# Reading a nanobody interface on a Bacteroidota acetyltransferase

The starting design is a 115-residue nanobody (VHH) that sits against a largely helical surface of an acetyltransferase from Bacteroidota, using its three binding loops (CDRs) and part of its framework. The target sequence may represent just one domain of the protein.

Target sequence: MKTAKELMLASEPYRAMGKELFEDRQYAKEELYKYNSLAPSKIKERNQIIKKLFAKTGSRLFIEPPFRCDYGYNIEIGDNFYANYNCTILDGAKVSIGENVMFAPNVSLFTAGHPIHATPRNEGVGICLSYYYRRQCMDRR

Starting design: QVQLVESGGALVQPGGSLRLSCAASGFTLSGYLMRWYRQAPGKEREWVAGMYINGGVTSYEDSVKGRFTISRDDARNTVYLQMNSLKPEDTAVYYCNVRGGRGYWGQGTQVTVSS

Here is the predicted structure of the unmutated complex.
């Protein structure tokens, strides 16, 4: 029998509340509690936490706190990634973010068991993604 | 660079005890979720135990709970798995794992429980 993590990574049915995956989510919560509690000047420390959590990052990134994700290890980002305040990524499946992508405030990505790919748009444009658990698009003015 | 090296696997009799070690280099254990997995012949790799949050939080797969204990020695940067009351069903290659975005694995150490 495959572990719940192996089923999740293969995009197969799994139980999200199994001990292994619960522990994964608790670890991410602890790291992001530190991330979201750091003083604004601690830019290097915040980036180190992201590089520790994400499967892949580019050399330049900036994610404004607060930030939340379920696991981190299902998230890959390209270089020059920027995310404004209140970004949430529920990465129960793979989340691939390309080069030079900028998220407006309050972007939420919910995989719901399906991979998501985000590609760049012009600077300052918010990204609204639809999937099983919809979130209202954030209109940027 | 991150490296994990397991040791301590051996042949033991049913009911016996064994302690596995996982020496880590390239990072400090205290900030990471450390785990043991095992893979029996012909089976998928399975999670056995985990330890995180300053070493104060542990978790175990049901079939080993009460028999196996995960621990760490921060001074030696080493994680341990104490295995008591061993059964033939515990026969497997045991792997140490550090949880991170990329994740790292050791090469494994063989544990055989047999008369």
């Amino acid at each position: 029998m495959k572990t719940a993590k192996e089923l999740m990574l293969a995009s197969e049915p799994y139980r999200a509340m199994g001990k292994e995956l619960f522990e994964d989510r608790q670890y991410a919560k602890e790291e992001l509690y530190k991330y979201n509690s750091l003083a604004p000047s601690k830019i290097k420390e915040r980036n180190q936490i992201i590089k520790k959590l994400f499967a892949k990052t580019g050399s330049r990134l900036f994610i404004e706190p607060p930030f939340r994700c379920d696991y981190g290890y299902n998230i890959e980002i390209g270089d020059n990634f920027y995310a404004n305040y209140n970004c949430t990524i529920l990465d129960g499946a793979k989340v691939s973010i390309g080069e030079n992508v900028m998220f407006a405030p309050n972007v939420s990505l919910f995989t719901a068991g399906h991979p998501i790919h985000a590609t760049p748009r012009n600077e300052g444009v918010g990204i609204c993604l639809s999937y099983y658990y919809r979130r209202q698009c954030m209109d940027r003015r | 660079q991150v490296q994990l090296v397991e040791s301590g696997g051996a042949l033991v009799q049913p009911g016996g005890s064994l302690r596995l070690s996982c020496a880590a280099s390239g990072f400090t254990l205290s900030g990471y979720l450390m785990r043991w997995y095992r893979q029996a012949p012909g089976k998928e790799r399975e999670w056995v135990a985990g330890m995180y949050i300053n070493g104060g939080v542990t978790s175990y797969e049901d079939s080993v709970k009460g028999r196996f204990t995960i621990s760490r020695d921060d001074a030696r940067n080493t994680v341990y798995l104490q295995m008591n009351s061993l059964k033939p069903e515990d026969t497997a290659v045991y792997y140490c794992n550090v949880r991170g975005g990329r994740g790292y694995w050791g090469q494994g150490t063989q544990v055989t429980v047999s008369s």

Residues are numbered sequentially along each chain, not by an antibody scheme. All structures and binding outcomes here are model predictions, and experiments might show something different.

At the centre, binder Leu33 and Tyr52 rest on target Glu23 and Tyr27, while binder Arg35 forms salt bridges with target Glu23 and Asp24. To one side, framework residues Tyr37, Trp47, Tyr60 and Asp62 gather around target Lys19 and Glu20. To the other, CDR1 and CDR3 reach target Lys52. Each variant is built on and compared with the baseline, the best design so far.

## Across the binding loops

What does G31E+Y52L+G103E do? The backbone of binder Gly31 hydrogen-bonds to target Tyr27 and Lys52, and binder Tyr52 lies against target Glu23, Gln26 and Tyr27. Gly103 in CDR3 has no stable contact.

Prediction: The modelled interaction gets stronger, and this variant becomes the baseline. Binder Glu31 and Glu103 form salt bridges with target Lys52 and Lys5, respectively, and binder Leu52 still touches target Glu23 and Gln26. Binder Trp47 gains a hydrogen bond to target Glu23, while binder Arg99 lets go of target Asp24 and Tyr27. Pairing acids with lysines may help, but no single mutation can take the credit.

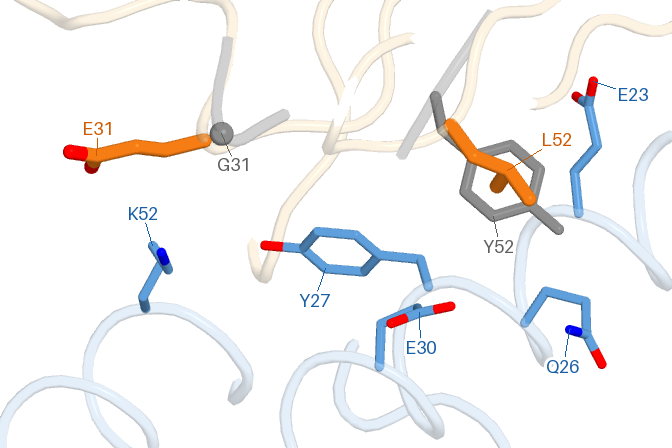
Y52L and G31E are shown with old side chains in gray, new ones in orange, and target Glu23, Gln26, Tyr27, Glu30 and Lys52 in blue. Throughout, dashed lines are the polar contacts of just the one model drawn; the text goes by what most predictions agree on, which may be fewer bonds.

How does R102K fare, given that Arg102 in CDR3 only grazes target Ala55?

Prediction: Predicted binding is essentially unchanged, so the baseline stays. Lysine keeps both the positive charge and the faint contact, which probably makes the two interchangeable here.

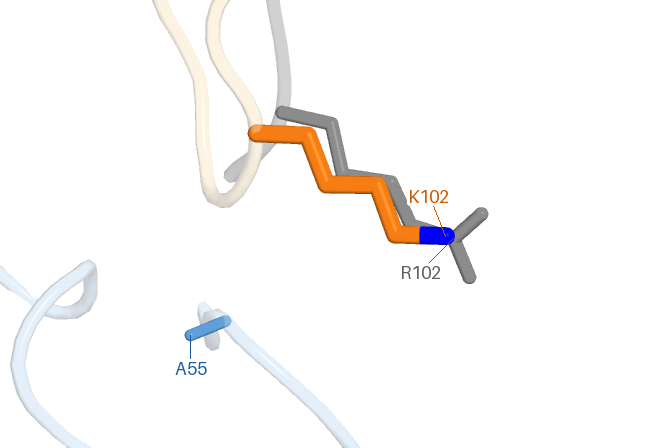
R102K is shown beside target Ala55.

Gly100 in CDR3 lightly brushes target Tyr27, Lys52, Leu53 and Tyr73. What happens with G100Y?

Prediction: Predicted binding is greatly reduced, and glycine stays. The tyrosine leans on target Lys52 and binder Arg99 regains target Tyr27, but binder Leu52 loses target Gln26. The loop may need glycine's small size or backbone freedom more than an added contact.

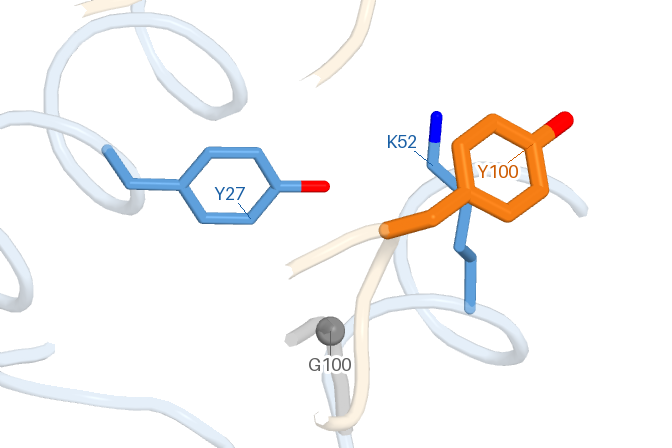
G100Y appears with target Tyr27 and Lys52.

## CDR2 and its neighbours along the target helix

What follows from L52G, which removes a CDR2 side chain lying against target Glu23 and Gln26?

Prediction: The modelled interaction holds about level, and the baseline keeps leucine. Glycine makes no lasting contact, while the backbone of binder Glu31 gains a hydrogen bond to target Lys52. The leucine's packing appears dispensable.

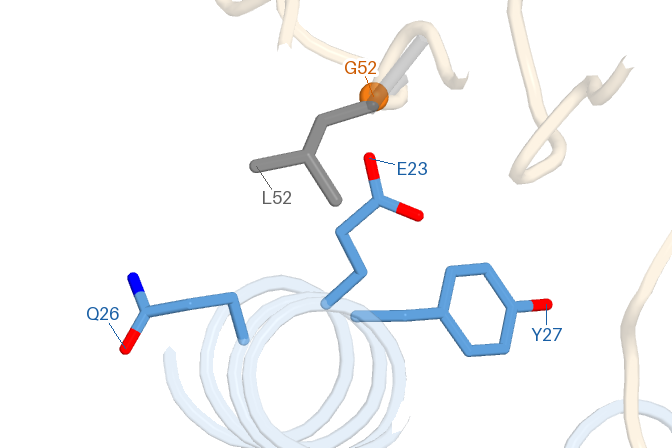
L52G is drawn with target Glu23, Gln26 and Tyr27.

In CDR2, Gly50 skims target Glu23, and Ile53 rests on target Tyr27 and Glu30. In CDR3, Arg99 lies against target Tyr73, near the similarly charged Lys5. How does G50Y+I53L+R99F compare?

Prediction: The modelled interaction gets much weaker, and the variant is dropped. The nanobody cannot be placed reliably, so there are no contacts to interpret. Crowding at binder position 50 and loss of the arginine are both plausible causes.

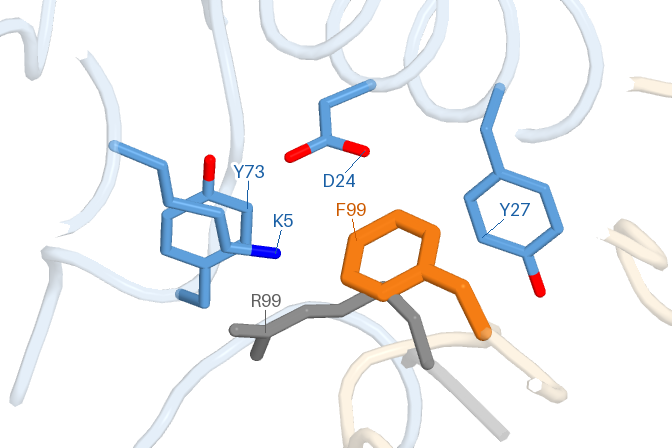
R99F is shown with target Lys5, Asp24, Tyr27 and Tyr73.

What about L52I+I53V+S59F, all in CDR2? Binder Leu52 touches target Glu23 and Gln26, binder Ile53 touches target Tyr27 and Glu30, and binder Ser59 hydrogen-bonds to target Glu23.

Prediction: With predicted binding about the same, the baseline stands. Binder Ile52 meets target Gln26 and Tyr27, binder Val53 has no stable contact, and binder Phe59 covers target Phe22 and Glu23. New backbone hydrogen bonds link binder Glu31 to target Tyr27 and binder Met51 to target Glu23. Gains and losses may cancel.

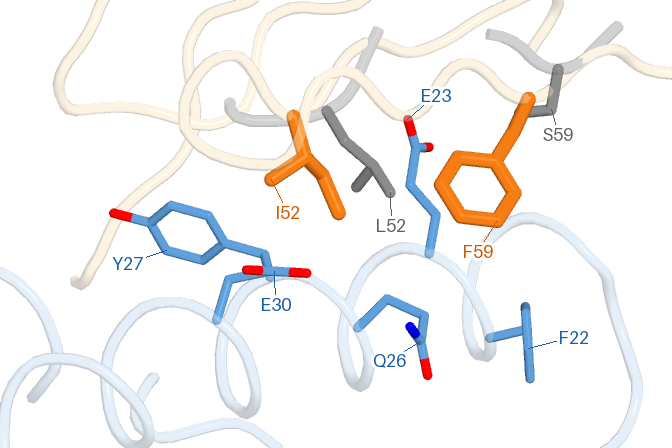
L52I and S59F appear with target Phe22, Glu23, Gln26, Tyr27 and Glu30.

Binder Ile53 sits on target Tyr27 and Glu30, while binder Asn54 and Arg102 just reach target Glu30 and Ala55, respectively. What does I53Q+N54S+R102K do?

Prediction: Predicted binding is improved, and all three mutations enter the baseline. Binder Gln53 keeps the packing and adds hydrogen bonds to target Glu31 and the backbone of target Tyr27. Binder Ser54 and Lys102 remain marginal contacts. Glutamine can both pack and hydrogen-bond on this polar helix, making it the likeliest contributor, though it is not tested alone.

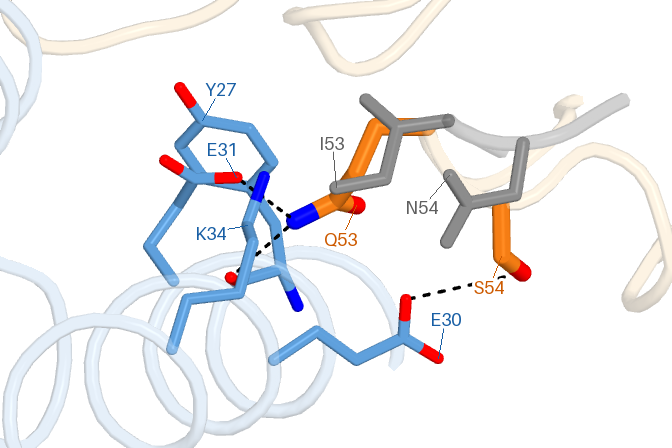
I53Q and N54S are drawn with target Tyr27, Glu30, Glu31 and Lys34.

## Around target Glu23 and Tyr27

How does L33F+R99Q+G100F fare? Leu33 in CDR1 nestles against target Glu23 and Tyr27. In CDR3, Arg99 rests on target Tyr73, and Gly100 brushes target Tyr27, Lys52, Leu53 and Tyr73.

Prediction: Predicted binding is sharply reduced, leaving the baseline in place. No dependable pose emerges. A ring at binder position 100 may be enough to explain this, as G100Y suggests, so the other mutations cannot be judged separately.

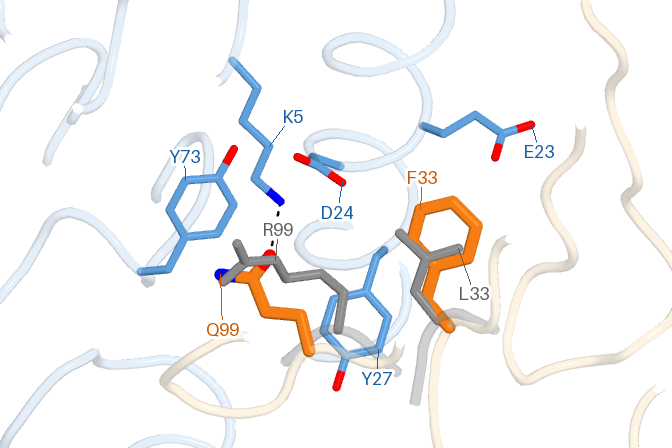
L33F and R99Q are shown with target Lys5, Glu23, Asp24, Tyr27 and Tyr73.

Tyr32 in CDR1 leans on target Lys52. In CDR2, Ser54 grazes target Glu30, and Ser59 touches and hydrogen-bonds to target Glu23. What comes of Y32N+S54H+S59H?

Prediction: The modelled interaction is about as strong as before, and the variant is not kept. Binder His59 preserves the serine's contacts, while binder Asn32 and His54 touch the target only faintly. Binder Glu31 loses its bond to target Tyr27 and trades its salt bridge with target Lys52 for a backbone hydrogen bond. These positions seem fairly tolerant.

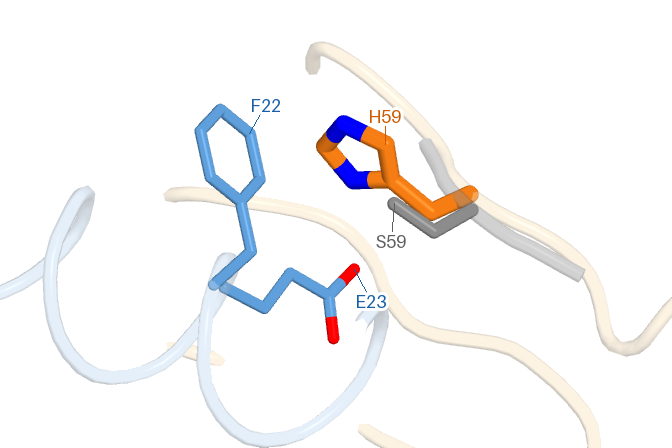
S59H appears beside target Phe22 and Glu23.

What is the effect of L33W+L52H+Q53E? Binder Leu33 contacts target Glu23 and Tyr27, and binder Leu52 contacts target Gln26 and Tyr27. Binder Gln53 lies against target Glu30 and hydrogen-bonds to target Tyr27 and Glu31.

Prediction: The modelled interaction becomes far weaker, and the baseline is retained. Without a trustworthy pose, the cause is uncertain. Tryptophan may be too bulky, and glutamate replaces a hydrogen-bond donor with a negative charge beside target Glu30 and Glu31.

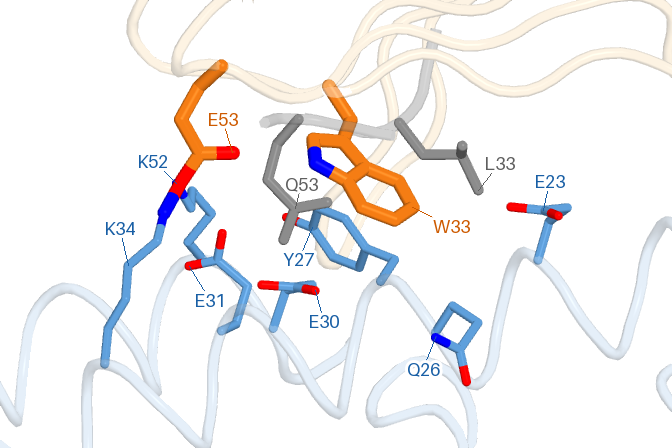
Q53E and L33W are drawn with target residues including Glu23, Tyr27, Glu30 and Glu31.

Binder Leu33 touches target Glu23 and Tyr27, binder Ser59 hydrogen-bonds to target Glu23, and binder Arg99 meets target Tyr73. How does L33Y+S59T+R99E compare?

Prediction: Predicted binding is greatly reduced, and none of these mutations is kept. The binder's placement is again uncertain. The ring might crowd the helix, or the glutamate might be repelled by target Asp24.

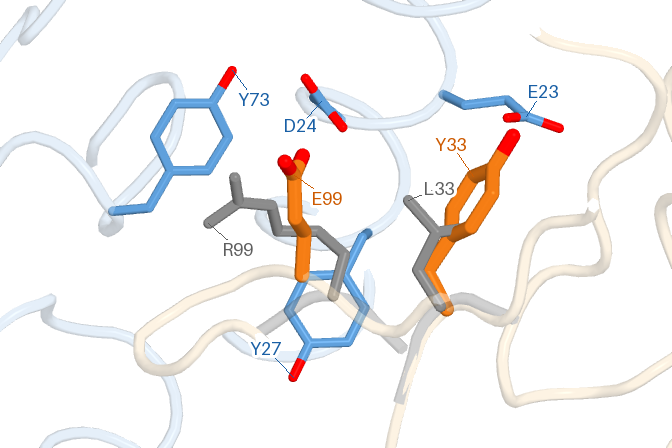
L33Y and R99E are laid onto the earlier design's pose, with target Glu23, Asp24, Tyr27 and Tyr73.

What does S59D do to a CDR2 position where serine touches and hydrogen-bonds to target Glu23?

Prediction: Predicted binding is effectively unchanged, so serine stays. The aspartate leaves target Glu23 and forms a salt bridge with target Lys19, apparently exchanging one polar contact for another of similar value.

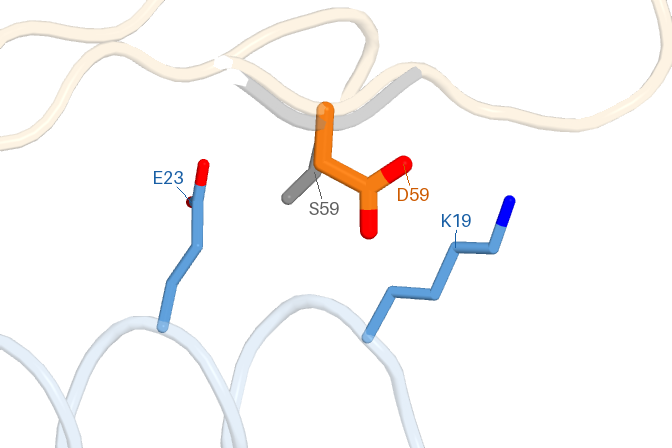
S59D is shown with target Lys19 and Glu23.

## The flanks of the loops

Leu29 in CDR1 makes no lasting contact with the target. What happens with L29V?

Prediction: The modelled interaction gets stronger, and valine joins the baseline. It has no stable target contact either. Binder Glu31 gains a backbone hydrogen bond to target Lys52 but loses its salt bridge there and its bond to target Tyr27. Binder Ser59 loses its hydrogen bond to target Glu23. These contacts do not explain the gain, which might come from how CDR1 is shaped.

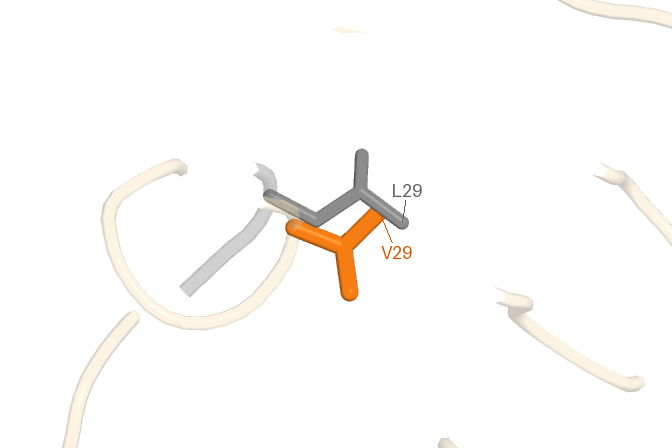
L29V is shown with no target residue near enough to draw.

How does R99I fare in CDR3, where the arginine rests on target Tyr73?

Prediction: Predicted binding is reduced, and arginine stays. Isoleucine still touches target Tyr73, but binder Trp47 and Ser59 lose their packing against target Glu23. Binder Arg35 now packs there and comes close to the similarly charged target Lys5. The shorter, branched side chain may shift how the nanobody sits.

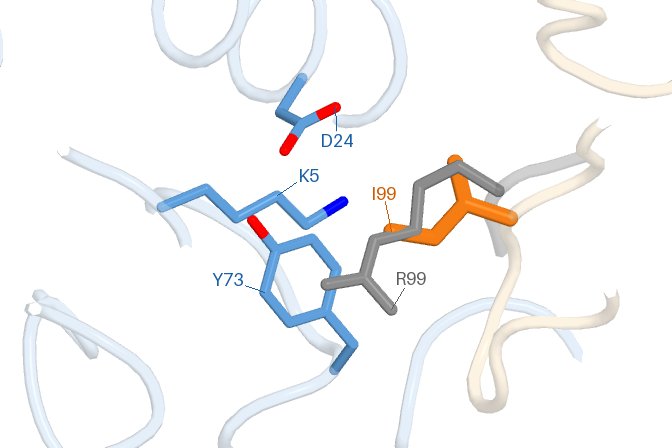
R99I appears with target Lys5, Asp24 and Tyr73.

Gly50 in CDR2 only skims target Glu23. What does G50Y do alone?

Prediction: The modelled interaction gets much weaker, so glycine is retained. The tyrosine presses on target Glu23, while binder Trp47 loses contact with target Glu20 and binder Ser59 with target Glu23. The ring probably wedges its neighbours away from the helix, which could also account for the result of G50Y+I53L+R99F.

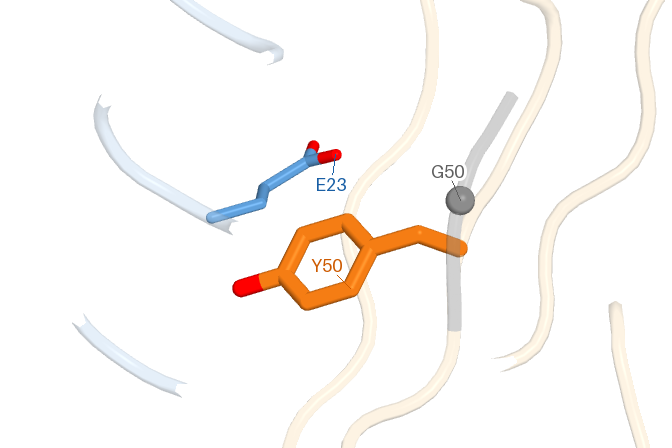
G50Y is drawn beside target Glu23.

## The whole interface

The best design carries L29V+G31E+Y52L+I53Q+N54S+R102K+G103E. Its predicted binding is greatly improved over the start, and its interface is modelled with confidence.

Final design: QVQLVESGGALVQPGGSLRLSCAASGFTVSEYLMRWYRQAPGKEREWVAGMLQSGGVTSYEDSVKGRFTISRDDARNTVYLQMNSLKPEDTAVYYCNVRGGKEYWGQGTQVTVSS

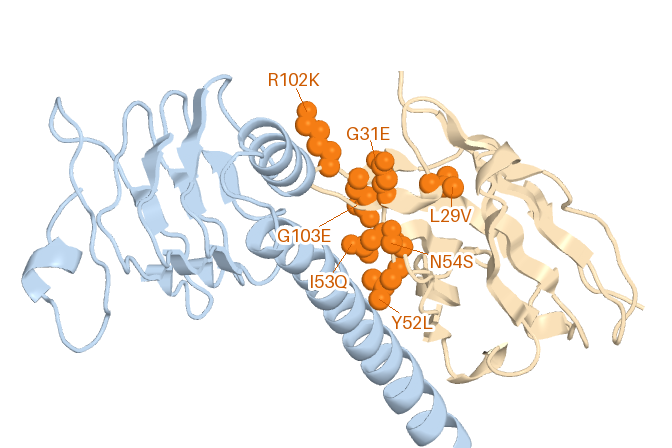
The final complex shows the target in pale blue and the binder in pale orange, with side chains that differ from the start as orange spheres.

The predictions favor a binder that fits closely along the target's acidic helix. Binder Arg35 pairs with target Glu23 and Asp24, binder Tyr37 and Trp47 hydrogen-bond to target Glu20 and Glu23, respectively, and binder Asp62 pairs with target Lys19. The backbone of binder Gly101 holds target Lys52. These contacts appear to carry the interface, although no variant tests them.

Among the binder positions varied, the predictions favor glycine at 50 and 100, arginine at 99, and valine over leucine at 29. With less certainty, since the mutations come in groups, they favor a side chain at 53 that both packs and donates hydrogen bonds, a medium-sized hydrophobic residue such as leucine at 33, and glutamates at 31 and 103, though their salt bridges do not persist in the final design. Positions 52, 54, 59 and 102 allow some variety.

The clearest thing to avoid is a bulky ring at binder position 50 or 100. Aromatics at 33 and acids at 53 or 99 are also suspect, though they appear only alongside other mutations.